Substitutions in a nanobody against a Desulfovibrionaceae adenylate cyclase

Target, adenylate cyclase (possibly a single domain of it): MPMETELKYLGVNLDDVRHRLQALGADFQGKRFESNIVFDDEQRSLKGRGILVRLRDDGRRILTLKRPPAGPVPEGVKAWDEHETRIDDPGVIETLLGTLGYAPAFSYEKVREEWILEGCHICLDQMPFGDFLEIEGDPLAIPVAASALGVKSCEASTKNYHQLNREHREAVGLEPRESFVFDSDKKKALLAQLSKASESGQIPHRS

Starting nanobody, 113 residues: QVQLQESGGGLVQAGGSLRLSCAASGNISRSVFYGWYRQAPGKEREFVAAIFRGVPDLYADSVKGRFTISRDNAKNTVYLQMNSLKPEDTAVYYCASRLVQYWGQGTQVTVSS

In silico complex, binder last:
């Protein structure tokens, strides 16, 4: 794989970006509400070993295991030992993990709208604490894509959303909290919007 | 699969002009993006200009006002008109499409003082 980089842009207007993506003829991939539950024991033993166990619901039900790679990782390559599978019944998975001593440790939510623009992966992310644009692609392509999407002047960051959540909570005087979820009314509104778009065929199911 | 072929490079005096051409083949003629990048000896490849469908053309600050990108859809060719050339414009110029997924072989531009 060629070397790829991801950059987040802050303070963006997602509606403006979407309009530009449409005008550029970018390939719409889908828009989904993601509900994520991360499992661990009370001592956070999995986190301490670099292991993530996550149950995701984004219209698909996905069990994810991420763990450190077994061997050395080449420079410039992101390498996690990542395994995913679709599941029919999350209740069975929760019971299995509970029997093994793991329970929900924290949860997070987002609305992710994905596009492909000439090989760059573009994500329009609505987070409980703000709106973000992610551009993933060749380092030579990202600035050009950012310019085309009108976000060249916006602040760029390499931080993950967990770091950005922590910084947001500190900046507005809230207690630290690992979980970031939408409030009830906002979540209801977002789910209703996504359901309406799915009925019109704007968010096709991938077979 | 995409093939890009640059032409039009050469030696030119400072203050002169050159026009580079990039002929595209295969199915890339419907690409949203065509761009020019350049690489001077000992330097990293850098952005010069891009033409997009549906948004204004983009230019690096160092060439704005001097270079003009254009496209002839009938010939599936992208051009870079370079005016008021300076010695610091000396580089190998590369045509790119699909946001740098595809590159041409490059054409040398040398600007003498």
């Amino acid at each position: 794989m060629p070397m790829e980089t991801e950059l987040k842009y802050l303070g963006v207007n997602l509606d403006d970006v979407r309009h530009r993506l449409q005008a550029l003829g970018a390939d719409f991939q889908g828009k989904r509400f993601e509900s994520n539950i991360v499992f661990d024991d009370e001592q956070r033993s999995l986190k301490g070993r670099g292991i993530l166990v996550r149950l995701r619901d984004d219209g698909r039900r996905i069990l994810t295991l991420k763990r450190p790679p077994a061997g050395p990782v080449p420079e410039g390559v992101k390498a996690w030992d990542e395994h995913e599978t679709r599941i029919d019944d999350p209740g069975v998975i929760e019971t299995l993990l509970g029997t093994l001593g793991y329970a929900p440790a924290f949860s997070y939510e987002k609305v992710r709208e994905e596009w492909i623009l000439e090989g760059c992966h573009i994500c329009l992310d609505q987070m409980p604490f703000g709106d973000f644009l992610e551009i993933e692609g060749d380092p030579l392509a990202i600035p050009v894509a950012a310019s085309a999407l009108g976000v060249k002047s916006c602040e760029a960051s390499t931080k993950n959303y967990h770091q950005l959540n922590r910084e947001h909570r500190e900046a507005v005087g809230l207690e630290p909290r690992e979980s970031f979820v939408f409030d009830s009314d906002k979540k209801k509104a977002l789910l209703a919007q996504l359901s309406k778009a799915s009925e019109s065929g704007q968010i096709p199911h991938r077979s | 699969q995409v093939q890009l072929q640059e032409s039009g490079g050469g030696l030119v005096q400072a203050g002169g002009s050159l026009r580079l051409s990039c002929a595209a083949s295969g199915n890339i003629s419907r690409s949203v993006f065509y761009g020019w990048y350049r690489q001077a000896p000992g330097k990293e490849r850098e952005f010069v200009a891009a033409i997009f469908r549906g948004v204004p053309d983009l230019y690096a600050d160092s060439v704005k006002g001097r270079f003009t990108i254009s496209r002839d859809n009938a010939k599936n060719t992208v051009y870079l008109q370079m005016n008021s050339l300076k010695p610091e414009d000396t580089a190998v110029y590369y045509c790119a499409s699909r946001l740098v997924q595809y590159w041409g072989q490059g054409t040398q531009v040398t600007v003498s003082s």

Residues are numbered sequentially along each chain, with no antibody scheme. The target site combines helix residues L24, A141, V144, A145, S147 and A148, strand residues L117 and C120, and loop residues G25, E118, G119, D138 and L140. It is largely nonpolar, with two acidic side chains. The nanobody meets it with all three CDRs and with framework residues Y37, R45, F47 and W103.

All structures here are computed, and each verdict comes from a prediction about the interface, not from a measured affinity. Every candidate is built on and compared with the template, the best design so far. Substitutions always refer to the nanobody.

The first candidate is F33L, in CDR1, and it ranks worse. F33 rests against target V144. Leucine keeps the position nonpolar but gives up the flat ring, and the complex is no longer placed with confidence, so its new contacts cannot be read. The starting design remains the template.

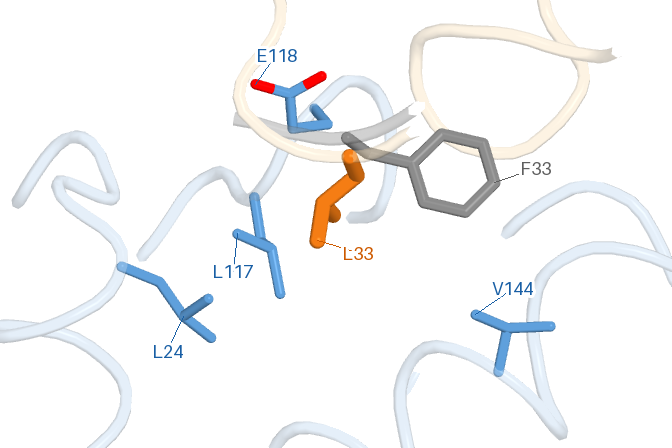
F33L near target L24, L117, E118 and V144, with the old side chain gray, the new one orange and target residues blue. These views use one predicted model apiece and draw its polar contacts as dashes; the text follows the consensus of the predictions, so the two can differ.

With V55W, in CDR2, the modelled interaction gets much weaker. V55 lies against target L24, and the tryptophan variant has no dependable binding geometry. A large indole may be hard to fit where a small side chain meets the helix.

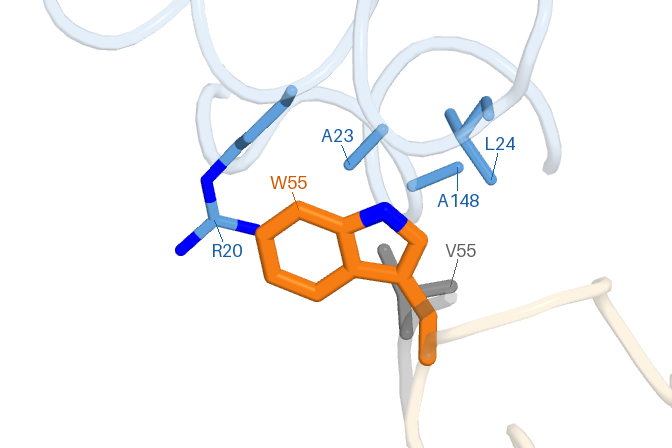
V55W with target R20, A23, L24 and A148.

R53I and L58Y in CDR2, together with L99R in CDR3, send computed binding sharply down. In the template, R53 only grazes target A23 and L24, L58 leans on S147, and L99 sits among L117, E118, C120 and V144. No trustworthy arrangement emerges for the variant. Putting a charge in the mostly nonpolar surroundings of L99 is a plausible cause, but the three effects cannot be separated.

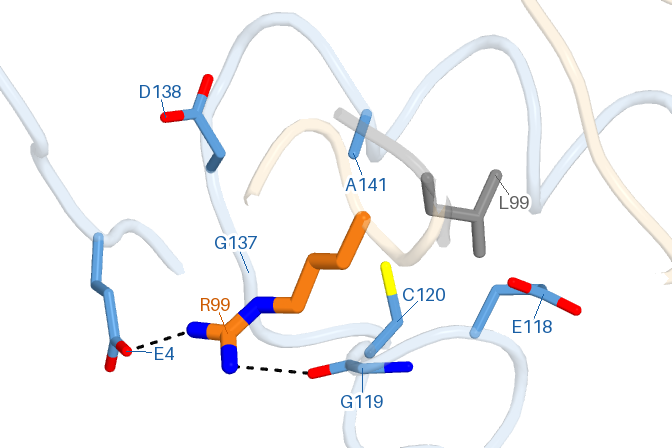
L99R with target E4, E118, G119, C120, G137, D138 and A141.

L99I alone ranks far worse. The model cannot settle on a complex, although isoleucine matches leucine in size and hydrophobicity. Its branch lies one carbon nearer the backbone, which suggests that the hollow between target L117, C120 and V144 is selective about shape.

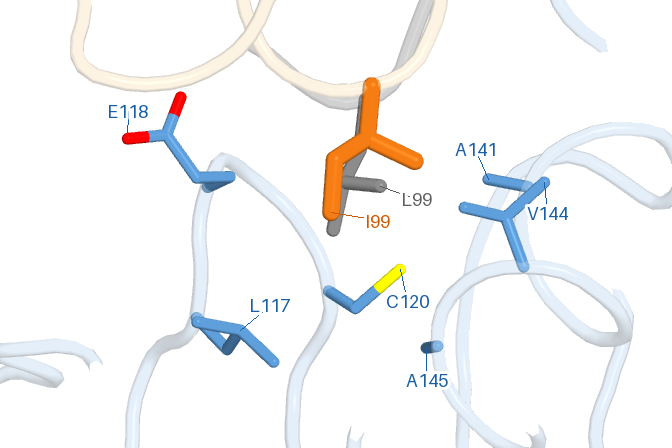
L99I with target L117, E118, C120, A141, V144 and A145.

The next candidate combines V32N in CDR1, G54M in CDR2 and V100I in CDR3, and the modelled interaction weakens greatly. V32 touches target L24 and E118 and has a backbone hydrogen bond to E118. G54 just brushes target A23, while V100 fits against D138, L140 and A141. The variant's placement is uncertain, and the loss could come from the added polarity at 32, the added bulk at 54 or 100, or a mixture.

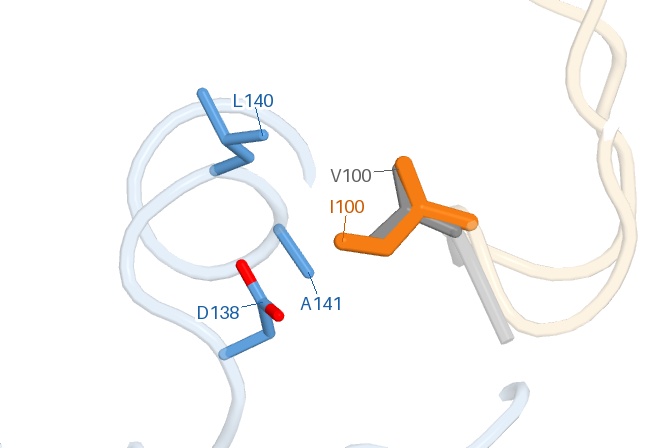
V100I from the V32N, G54M, V100I candidate, with target D138, L140 and A141.

For R53V, L58P and V100I together, computed binding falls steeply, again without a reliable model of the complex. Valine removes a charge from the rim near target A23 and L24, and proline constrains the backbone where L58 meets target S147. V100I is shared with the previous candidate, though neither isolates it.

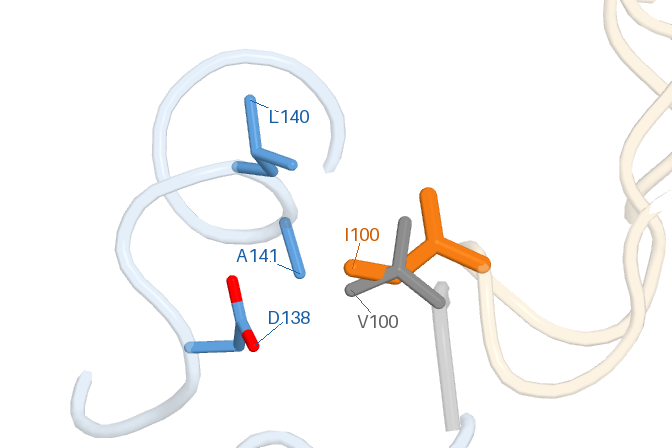
V100I from the R53V, L58P, V100I candidate, with target D138, L140 and A141.

L99K ranks far worse and yields no convincing docked structure. Lysine might seem a partner for target E118, but the other neighbours of L99 are L117, C120 and V144, which offer little to a charged group. Taken with L99I, this suggests that both leucine's shape and its nonpolar character count.

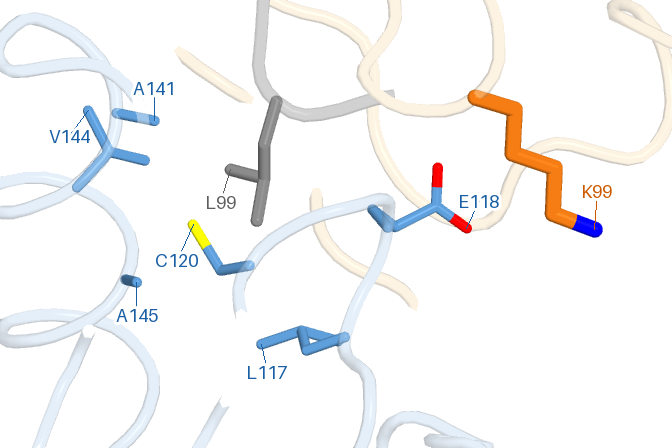
L99K laid onto the earlier design's pose, with target L117, E118, C120, A141, V144 and A145.

With F33Y, computed binding goes down. The ring that meets target V144 is retained and gains a hydroxyl, yet the complex becomes uncertain. The extra length may be awkward here, though there are no reliable contacts to confirm it.

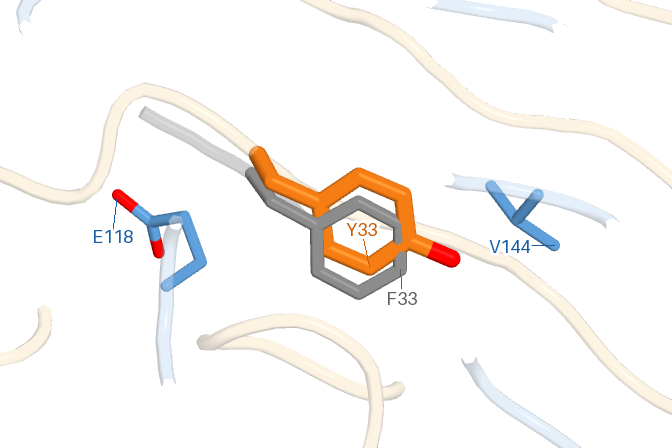
F33Y with target E118 and V144.

V100I on its own makes the modelled interaction much weaker, leaving no well-defined complex. One added carbon apparently exceeds the room beside target D138, L140 and A141. This substitution could by itself account for both earlier combinations containing it, so they say little about their other members.

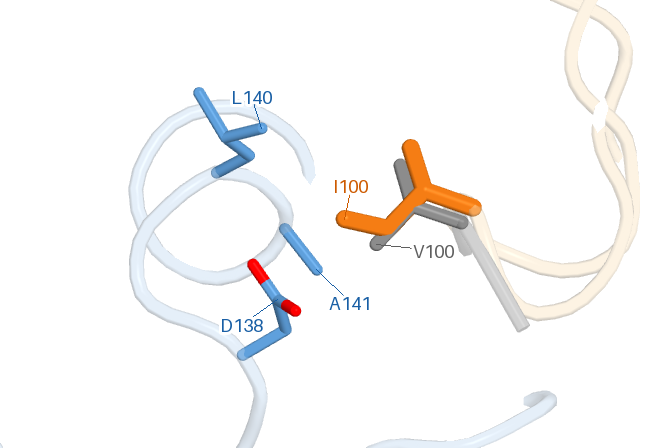
V100I alone, with target D138, L140 and A141.

I28A, in CDR1, ranks better. Neither isoleucine nor alanine makes a lasting contact with the target, so the contacts do not explain the gain. An indirect effect on the loop's conformation is possible. This candidate becomes the template.

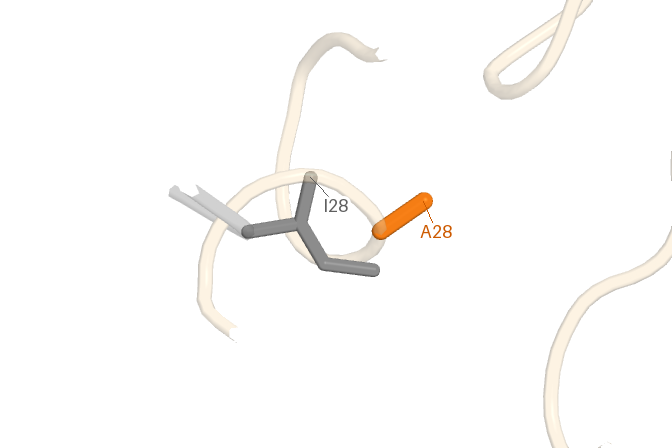
I28A, with no target residue close enough to be drawn.

On the I28A template, V100I takes computed binding far down. Valine here contacts target D138 and A141, and with isoleucine the model again finds no secure placement. The apparent limit on room persists after the change in CDR1.

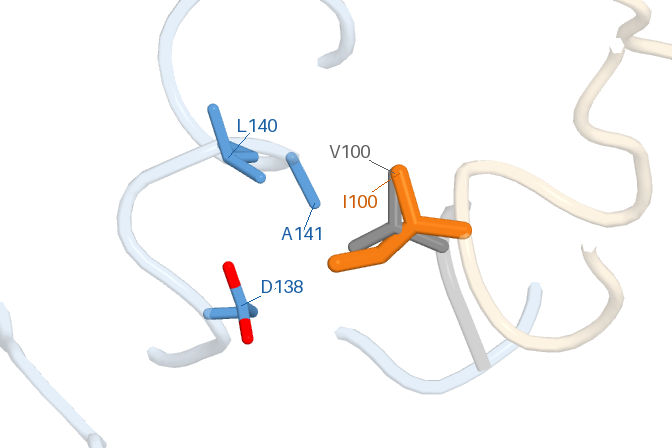
V100I on the I28A template, with target D138, L140 and A141.

V32I makes the modelled interaction stronger. In this template V32 engages only target E118, through packing and a backbone hydrogen bond. Isoleucine keeps both and also reaches target L24, probably because its longer nonpolar arm spans the gap. The same exchange that costs so much at 100 is useful at 32, and the template now carries I28A and V32I.

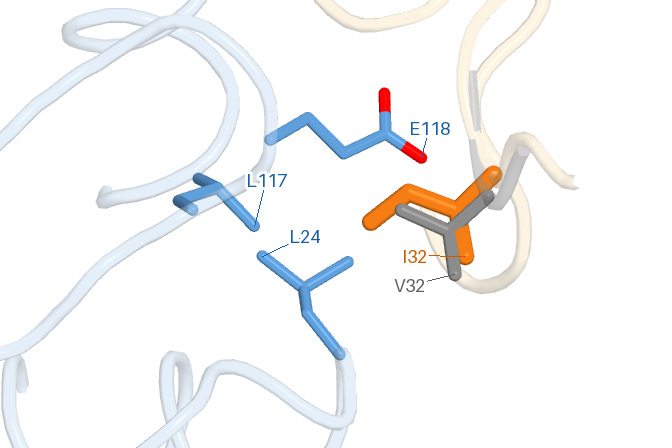
V32I with target L24, L117 and E118.

V55N ranks worse. V55 now only skims target A148, and asparagine makes similarly faint contact with R20, L24 and A148. Elsewhere, binder F33 gains target L117 and A148, and binder L99 gains V144. However, binder F52 loses V144, and the backbone hydrogen bond between binder R98 and target G119 disappears. The cost may lie in this rearrangement, or in an amide that finds no hydrogen-bond partner.

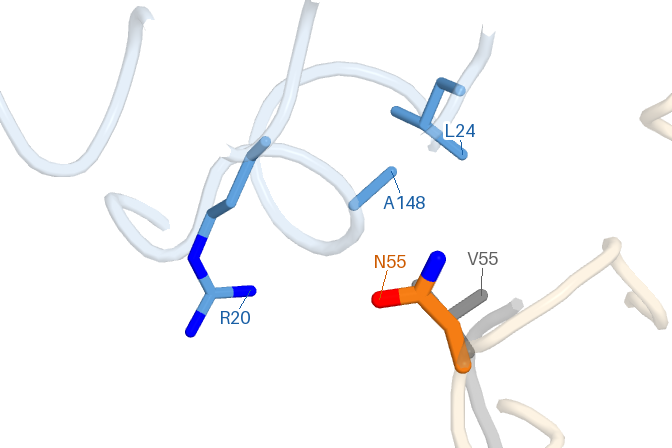
V55N with target R20, L24 and A148.

R98K, in CDR3, leaves computed binding about level. Lysine keeps the positive charge, the packing against target E118 and the backbone-to-backbone hydrogen bond with G119. A backbone hydrogen bond to E118 goes, while binder F52 picks up target L24. Either basic residue seems to serve, and the template is unchanged.

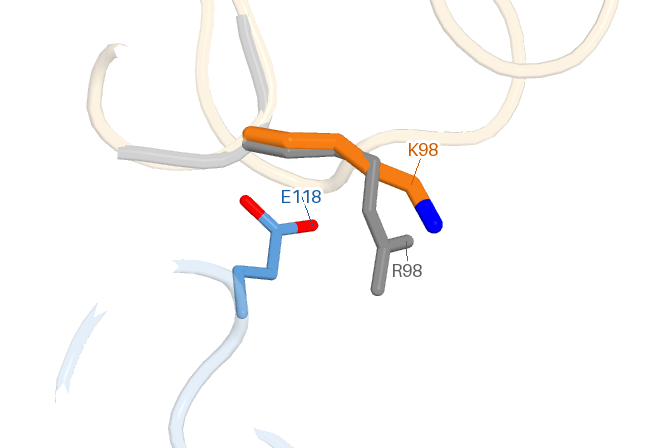
R98K with target E118.

With V100N, the candidate ranks about the same. Asparagine stays against target D138 and A141 and adds a hydrogen bond to D138, and binder V55 gains target A148. Against this, binder L58 leaves target S147, binder W103 leaves L140, and binder L99 loses a backbone hydrogen bond to E118. The changes seem to cancel, and V100 is kept. Position 100 thus accepts a compact polar residue, which points to shape as the trouble with isoleucine.

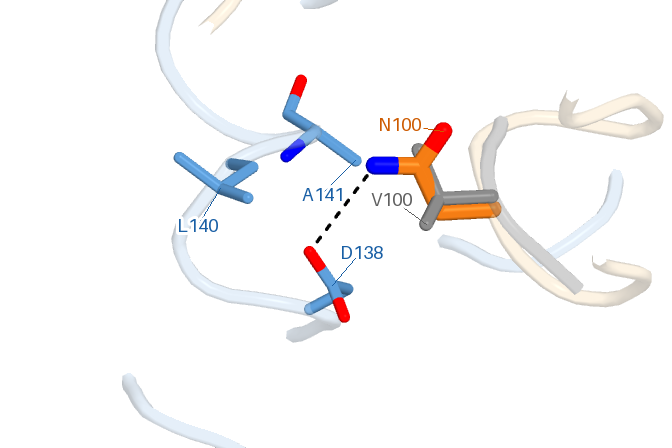
V100N with target D138, L140 and A141.

F33N in CDR1, with R98K and Q101K in CDR3, raises computed binding. N33 gives up the ring's contact with target V144 and forms a backbone hydrogen bond to E118. K98 behaves as it did alone, and K101 has only slight contact with target G119, where Q101 packed. Binder L99 gains target A141 and V144, and binder F52 gains L24. Hydrogen bonds are lost from binder S31 and L99 to target E118, and from binder Y37 to the backbone of L140.

Removing the ring may let L99 settle against V144, though the leucine and tyrosine results show that not every replacement of F33 helps. R98K alone was neutral, and F33N and Q101K are never tested singly, so the gain belongs to the set. All three are carried forward.

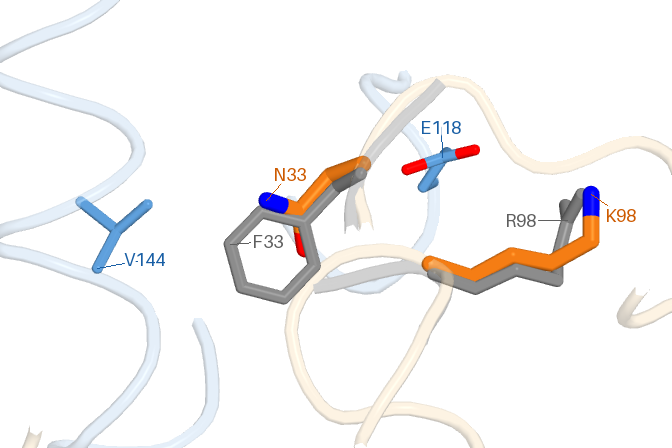
R98K and F33N with target E118 and V144.

This candidate is the best overall. It carries I28A, V32I, F33N, R98K and Q101K, ranks far better than the start, and has a confidently predicted interface.

Final nanobody: QVQLQESGGGLVQAGGSLRLSCAASGNASRSINYGWYRQAPGKEREFVAAIFRGVPDLYADSVKGRFTISRDNAKNTVYLQMNSLKPEDTAVYYCASKLVKYWGQGTQVTVSS

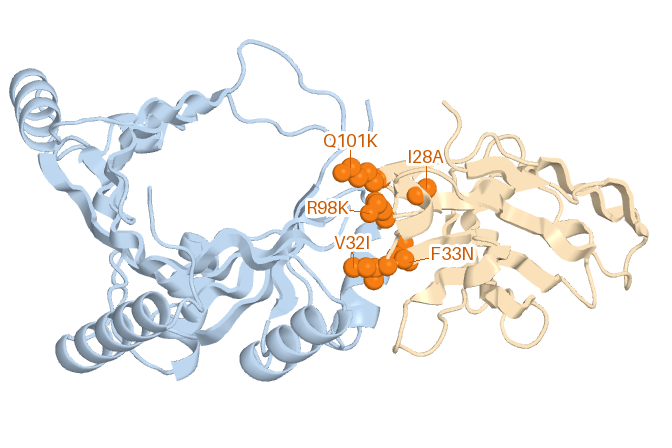
The whole final complex, target pale blue and binder pale orange, with side chains that differ from the start as orange spheres.

For this target, the predictions favor a closely fitted nonpolar core with backbone hydrogen bonds along the E118 and G119 loop. Leucine is preferred at binder position 99, against target L117, C120, A141, V144 and A145. Isoleucine at 32 bridges target L24, L117 and E118. Position 100 suits valine or asparagine beside target D138, and 98 takes lysine or arginine beside E118. Alanine is favored at 28 for reasons the contacts leave open, and asparagine at 33 is supported only alongside K98 and K101.

Around this core, binder F47 and F52 cover target V144, F52 and V55 meet L24, L58 meets S147, and Y37, R45 and W103 surround L140. Of these, only V55 is varied alone. The predictions argue against isoleucine or a positive charge at 99, isoleucine at 100, tryptophan or asparagine at 55, and leucine or tyrosine at 33.